# Editing a minibinder against a DUF3247 protein

An isoleucine, following a glycine on one of the target's strands, is the bulkiest nonpolar residue in a site otherwise rich in polar and acidic side chains. The target is a DUF3247 domain-containing protein from Rhodanobacteraceae, and the binder has 90 residues. Every structure and binding outcome here is predicted, not measured.

Target sequence: MSKQAPRICTTDADVGRLETLISQLPAHGRVVLSLRNGTTYTGVVKVRASTQVFRDPQGEEGINAVITLESPAAPHGAWNLWLDQVEHVEHLDSGLGGEN

Starting binder: SSFRNNIRIAWLMRKAMRLLDRIAREEEEGDEEEVEEDEEELEEVLEKLIFYLRREGESDEEADELRRVKRKNRREIRRFLRRFFNYDDQ

Backbone model:
Amino acid sequence: MSKQAPRICTTDADVGRLETLISQLPAHGRVVLSLRNGTTYTGVVKVRASTQVFRDPQGEEGINAVITLESPAAPHGAWNLWLDQVEHVEHLDSGLGGEN
Amino acid sequence: SSFRNNIRIAWLMRKAMRLLDRIAREEEEGDEEEVEEDEEELEEVLEKLIFYLRREGESDEEADELRRVKRKNRREIRRFLRRFFNYDDQ
């Protein structure tokens, strides 16, 4: 049952950051995600993410999370993004956001 | 041992025990979909528990044992966890 990720988090600080990002991404929330590489994604959070154990390409175990963001321009479905790469979250129609 | 990891381990053990109790109730009530969802959550909790137990260094044997009992059944998992609730300082 090994899940794989391109990268993992192993320090308390990095894992805590993932948990903070998750709290900012409630299901059904409309968001813009800014990634570390400058790319942005706009969409609706499909389900609340959770941290899980993954193996990286070197076989090391660590923590990461996948967020599924539905495209507002359907019908192309959803984007699956690694939360360790998310730098900033902007809420578009906040004030009545979902649960974290 | 890391102080932050000890807190996570305690929380994860408590959560795992609560999930086992909830799954038992759901099975008695015939709520098959809820059982499946909670079993998936239990798997995730146990994998995190194994990860943090291994990081403590002194807990490598407990992490290995938990991985073994996780493959068996929930009764063996509950027996493993019960030792920690009753003898967490050992």

Initially, Arg8 on the binder's first helix forms a salt bridge with target Asp12. On its second helix, Glu44 and Lys48 hydrogen-bond to target Gln52 and Thr51 respectively, Glu47 lies near the like-charged target Glu61, and Phe51 rests on target Glu61, Gly62 and Ile63.

Each step edits the binder and is compared with the baseline, the best design so far.

## Step 1: Arg55→Glu

Q: If we swap in Arg55→Glu, does the binder hold the target any differently?

A: Yes, its predicted hold is far weaker, with no reliable pose. Arg55, on the second helix, only grazes target Thr10, but target Glu61 is nearby, so reversing the charge may introduce repulsion. The baseline stands.

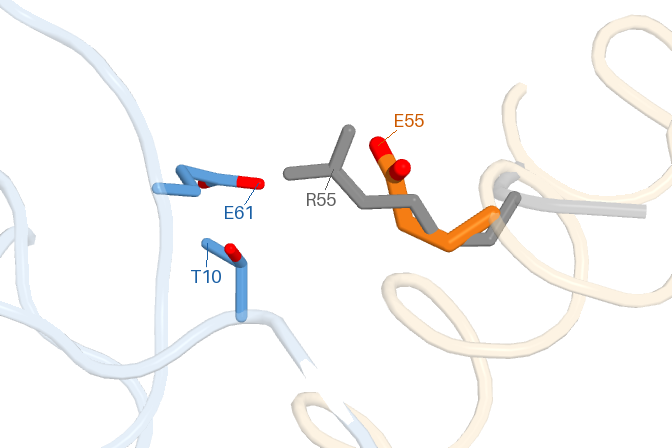
Arg55→Glu laid onto the baseline pose near Thr10 and Glu61, with the old side chain gray, the new one orange and target residues blue. In every panel, a dashed line is a polar contact in that particular model; the text goes by what most predictions agree on, which may be fewer bonds.

## Step 2: Trp11→His

Q: What does Trp11→His do to binding?

A: It strengthens predicted binding, and His11 joins the baseline. Neither the bulky indole nor the smaller, more polar imidazole makes steady target contact from this first-helix position, so contacts do not explain the gain.

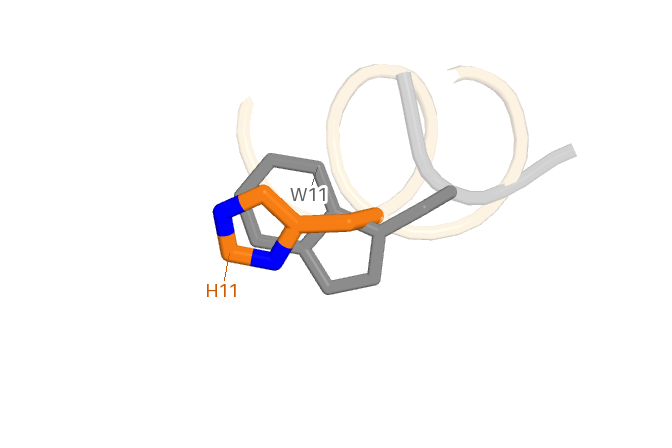
Trp11→His, with no target residue close enough to draw.

## Step 3: Asp38→Ser

Q: How would you characterise binding after Asp38→Ser?

A: Essentially unchanged in the model, so Asp38 stays. This second-helix position has no steady target contact with or without its charge. Binder Arg4 stops packing against target Asp12, at no evident cost.

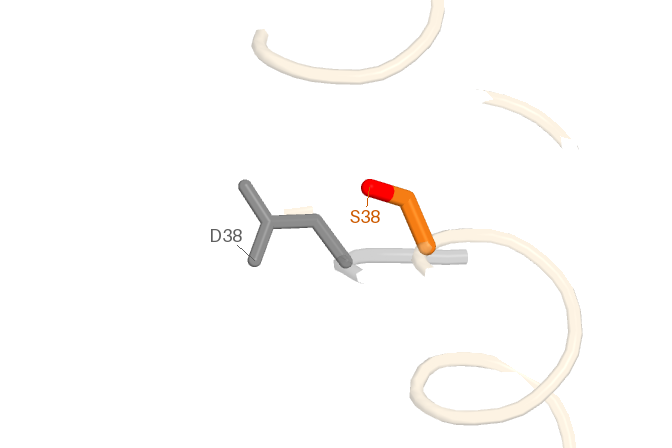
Asp38→Ser, with no target residue in drawing range.

## Step 4: Asn6→Lys

Q: What is the expected affinity change for Asn6→Lys?

A: A predicted increase, and Lys6 is carried forward. Neither residue engages the target steadily. Lysine may suit the first helix better, or complement the acidic site from a distance, but the contacts offer no explanation.

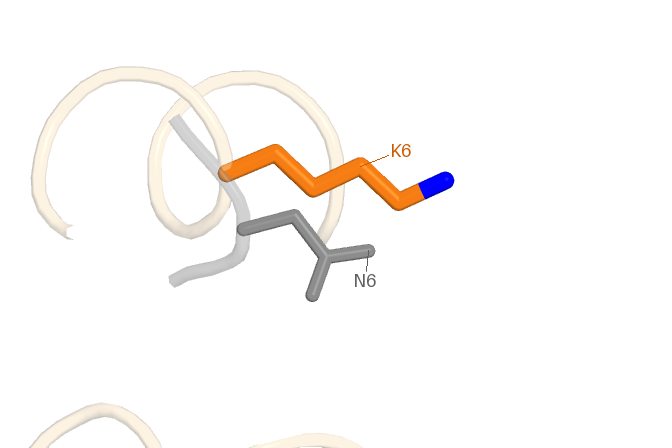
Asn6→Lys, with no target residue near enough to show.

## Step 5: Phe51→Tyr

Q: With Phe51→Tyr, does the binder hold on any differently?

A: Yes, its modelled hold drops sharply, and Phe51 stays. The phenyl ring lies against target Gly62 and Ile63, while the tyrosine variant has no dependable pose. The added hydroxyl may be hard to accommodate among the present neighbours.

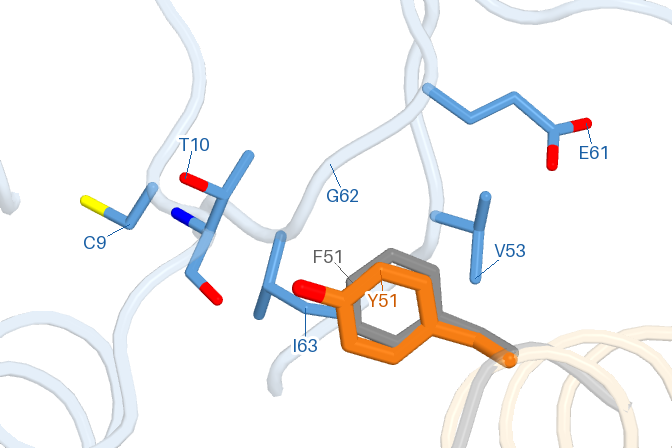
Phe51→Tyr laid onto the baseline pose, near target Val53, Glu61, Gly62 and Ile63.

## Step 6: Tyr52→Val

Q: What does Tyr52→Val do to binding?

A: It greatly weakens predicted binding and is dropped. Tyr52 reaches from the second helix to target Ile63; with valine, no convincing complex emerges. The short, branched side chain may lack that reach, and it is also less suited to a helix.

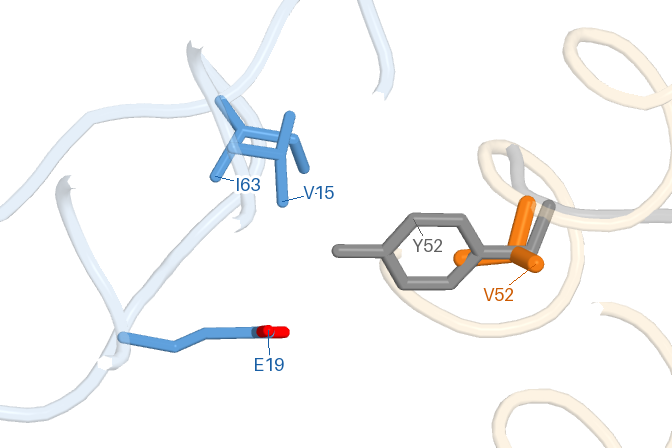
Tyr52→Val on the baseline pose, near target Val15, Glu19 and Ile63.

## Step 7: Glu44→Asn

Q: How does binding fare with Glu44→Asn?

A: About the same in the prediction, so Glu44 remains. It makes a salt bridge with target Lys3 and a hydrogen bond with Gln52, whereas the shorter, neutral asparagine bonds to the backbone of target Thr51. Binder Arg8 gains packing on Val15, and Arg4 loses a salt bridge to Asp12. These exchanges seem to balance.

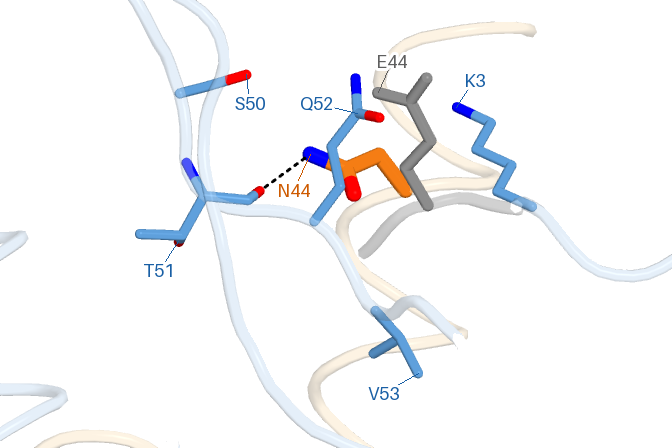
Glu44→Asn beside target Lys3, Thr51 and Gln52.

## Step 8: Arg8→Phe + Tyr52→Arg + Glu56→Lys

Q: What affinity change is expected from Arg8→Phe + Tyr52→Arg + Glu56→Lys?

A: A large predicted decrease, with no reliable pose; none is kept. The edits remove Arg8's salt bridges to target Asp12 and Glu19, replace the ring resting on Ile63, and reverse a second-helix charge that has no steady contact. The first two are plausible causes, but this step cannot separate them.

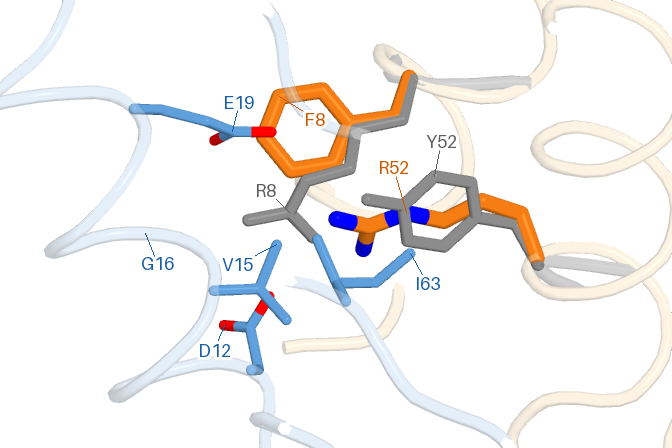
Arg8→Phe and Tyr52→Arg on the baseline pose, near target Asp12, Glu19 and Ile63.

## Step 9: Glu44→Asn + Glu47→Asp + Phe51→Tyr

Q: If we swap in Glu44→Asn + Glu47→Asp + Phe51→Tyr, does the hold change?

A: Yes, it is predicted to hold better, and all three enter the baseline. Asn44 trades the Lys3 salt bridge and Gln52 hydrogen bond for packing on target Gln52 and a bond to the Thr51 backbone. Glu47 sat near target Glu61; the shorter Asp47 merely brushes Val53. Tyr51 extends the ring's coverage from Gly62 and Ile63 to Val53 and Glu61. As in step 7, Arg8 gains Val15 and Arg4 loses its salt bridge.

Alone, Tyr51 was heavily disfavoured and Asn44 neutral, while Asp47 is untested. Shortening the neighbours may ease repulsion and make room for tyrosine, but the credit belongs to the combination.

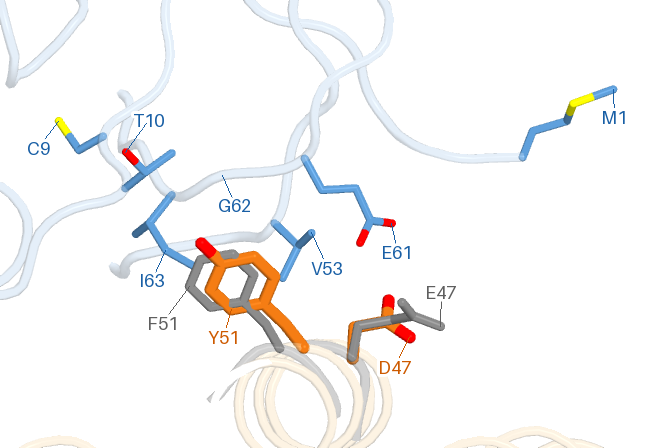
Phe51→Tyr and Glu47→Asp beside target Val53, Glu61, Gly62 and Ile63.

## Step 10: Glu41→Ser

Q: What does Glu41→Ser do to binding?

A: Nothing notable; predicted binding holds steady and Glu41 stays. Neither side chain contacts the target consistently from this part of the second helix, so the charge appears dispensable.

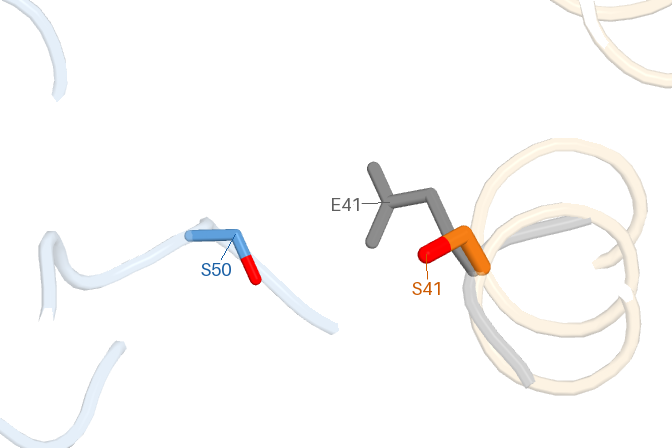
Glu41→Ser near target Ser50.

## Step 11: Arg4→Pro + Arg8→Lys + Tyr51→Arg

Q: How would you characterise binding after Arg4→Pro + Arg8→Lys + Tyr51→Arg?

A: Severely impaired in the model, with no trustworthy pose, so the baseline stands. Arg4 packed on target Asp12, Arg8 bridged Asp12 and Glu19 while touching Val15, and Tyr51 covered the strand patch. Proline can disturb a helix, lysine lacks arginine's broad guanidinium group, and arginine is no aromatic ring. Any of these could contribute.

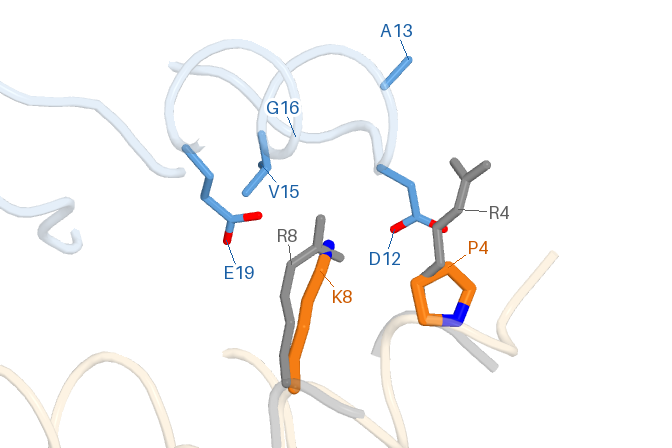
Arg8→Lys and Arg4→Pro on the baseline pose, near target Asp12, Val15 and Glu19.

## Step 12: Tyr52→His

Q: What is the expected affinity change for Tyr52→His?

A: None to speak of, so Tyr52 remains. Histidine only skims target Val15 and Ile63, where tyrosine packed on Ile63, and binder Arg4 loses its packing on Asp12. Given valine's result on an earlier baseline, a flat ring may matter more here than close packing.

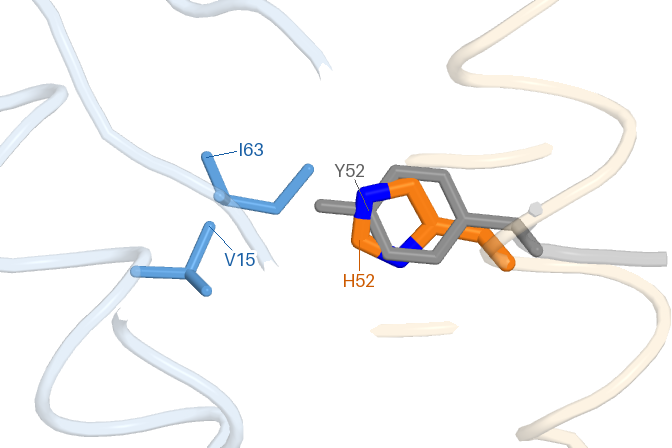
Tyr52→His beside target Val15 and Ile63.

## Step 13: Arg8→Met

Q: Does swapping in Arg8→Met change the binder's hold?

A: Yes, the predicted hold is far weaker, no pose is reliable, and Arg8 stays. Methionine is long and could in principle pack on target Val15, but it cannot form salt bridges with Asp12 and Glu19. Their loss is the likely cause.

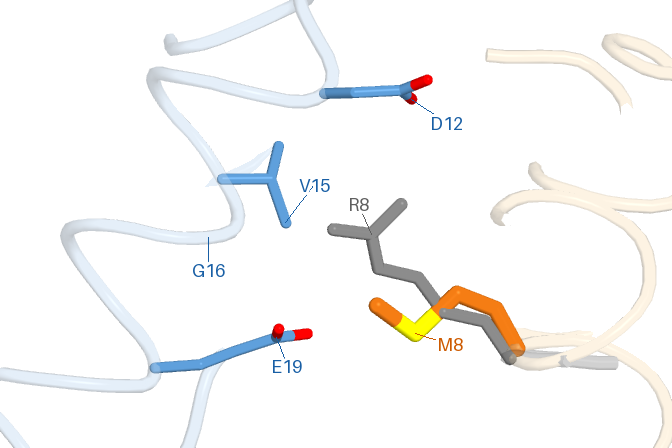
Arg8→Met on the baseline pose, near target Asp12, Val15 and Glu19.

## Step 14: Arg8→Phe

Q: What does Arg8→Phe do to binding on its own?

A: It sharply weakens predicted binding and is discarded. Phenylalanine keeps none of arginine's contacts with target Asp12, Glu19 and Val15. The binder shifts, and its Tyr52 leaves Ile63. Nonpolar bulk appears to be no substitute for positive charge against this acidic helix.

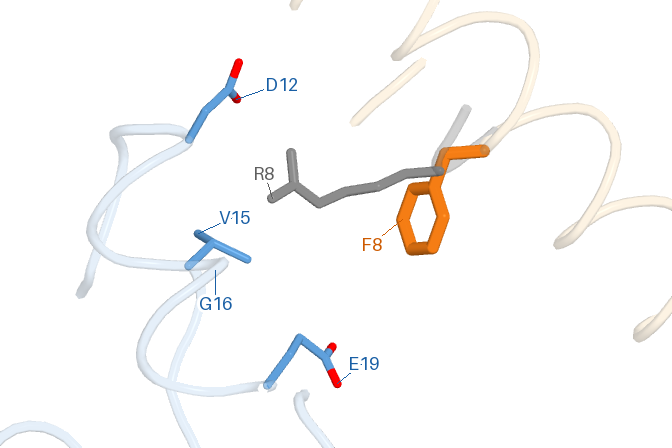
Arg8→Phe with target Asp12, Val15, Gly16 and Glu19.

## Step 15: Lys48→Val

Q: How does binding fare with Lys48→Val?

A: It improves in the prediction, and Val48 joins the baseline. Lysine packed on target Thr51 and hydrogen-bonded to its side chain and backbone; valine packs on Gln52 and Val53 instead. Binder Asn44 switches its hydrogen bonding from the Thr51 backbone to Lys3 and Gln52. Tyr52 loses its Ile63 packing, and Arg55 its bond to the Thr10 backbone. Compact nonpolar contact with the strand, together with Asn44's new bonds, seems to outweigh the losses.

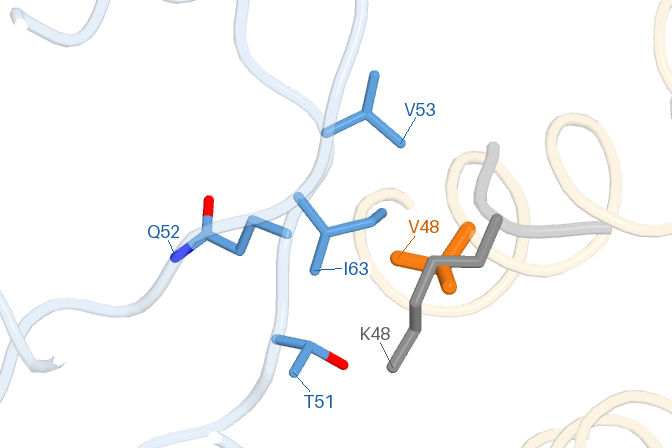
Lys48→Val beside target Thr51, Gln52, Val53 and Ile63.

## Step 16: Lys15→Ser + Asn44→His + Tyr51→Val

Q: What affinity change is expected from Lys15→Ser + Asn44→His + Tyr51→Val?

A: A steep predicted decrease, with no credible pose; all are dropped. Lys15, on the first helix, only brushed target Ser50. Histidine may not reproduce Asn44's bonds to Lys3 and Gln52, and valine is probably too small to cover Tyr51's patch. Their separate effects are unknown.

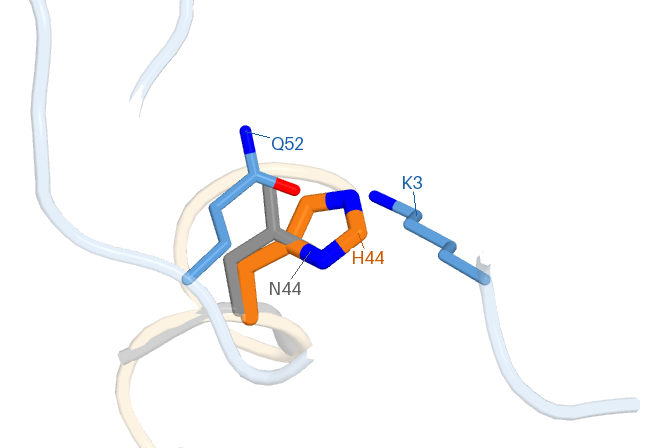
Asn44→His on the baseline pose, near target Lys3 and Gln52.

## Step 17: Asn5→Leu

Q: With Asn5→Leu, does the binder hold on any differently?

A: Yes, its modelled hold weakens, so Asn5 stays. Asparagine grazes target Asp12 from the first helix, while leucine makes no steady contact. Binder Asn44 also loses its bond to Gln52. A polar residue may suit this acidic edge better, though so light a contact explains little.

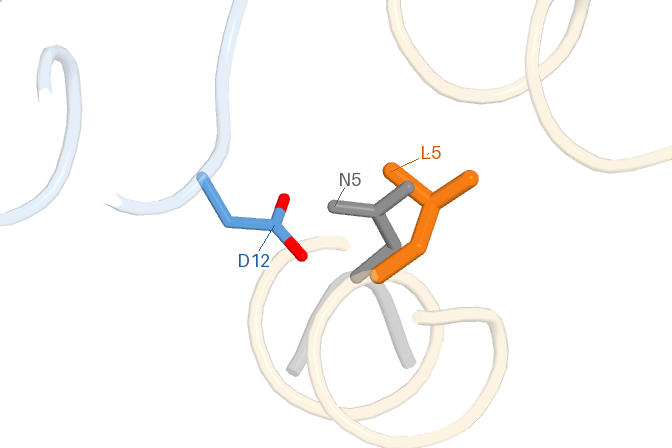
Asn5→Leu near target Asp12.

## Step 18: Glu37→Gln

Q: What does Glu37→Gln do to binding?

A: Predicted binding is about the same, and Glu37 stays. Neither the acid nor its neutral amide has steady target contact from this second-helix position.

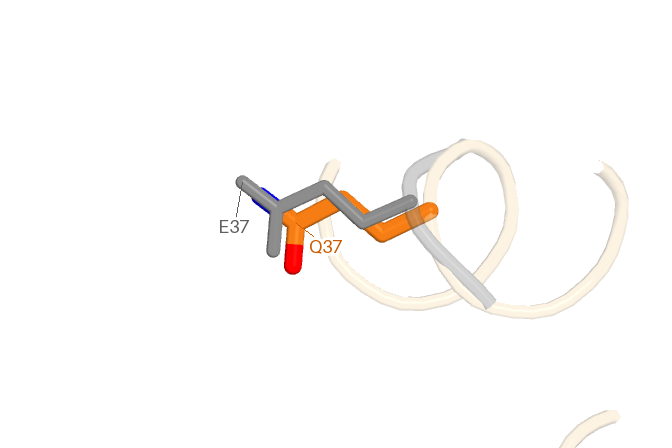
Glu37→Gln, with no target residue close enough to draw.

## The final design and what this target wants

The best design comes from step 15 and carries Asn6→Lys + Trp11→His + Glu44→Asn + Glu47→Asp + Lys48→Val + Phe51→Tyr. It is predicted to bind far better than the starting design, with a confidently modelled interface.

Final binder: SSFRNKIRIAHLMRKAMRLLDRIAREEEEGDEEEVEEDEEELENVLDVLIYYLRREGESDEEADELRRVKRKNRREIRRFLRRFFNYDDQ

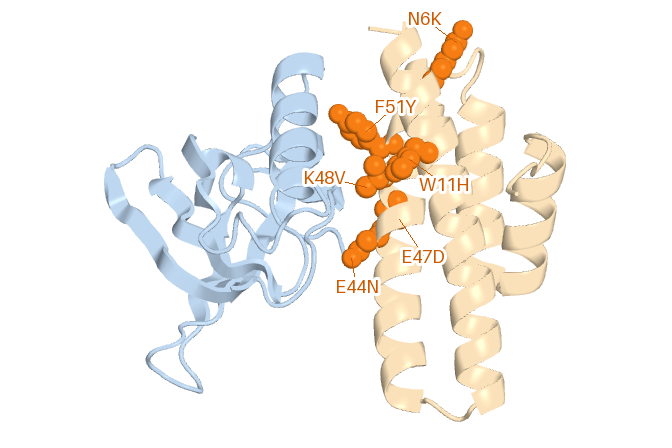
The final complex, with the target pale blue, the binder pale orange and side chains that differ from the start as orange spheres.

On the binder's first helix, the predictions favor arginine at position 8, bridging target Asp12 and Glu19 and packing on Val15, with Arg4 also resting on Asp12. Lys6 and His11 help without steady contact.

On the second helix, they favor an amide at 44 bonding to target Lys3 and Gln52, a compact nonpolar residue at 48 against Gln52 and Val53, and an aromatic ring at 51 across Val53, Glu61, Gly62 and Ile63. Tyrosine is favored there only in the company of Asn44 and Asp47. Arg55 ends in a salt bridge with target Glu61, and position 52 accepts tyrosine or histidine.

The edits tried at 37, 38 and 41 make little difference. The predictions argue against nonpolar replacements for Arg8, glutamate at 55, valine at 52 and, less strongly, leucine at 5.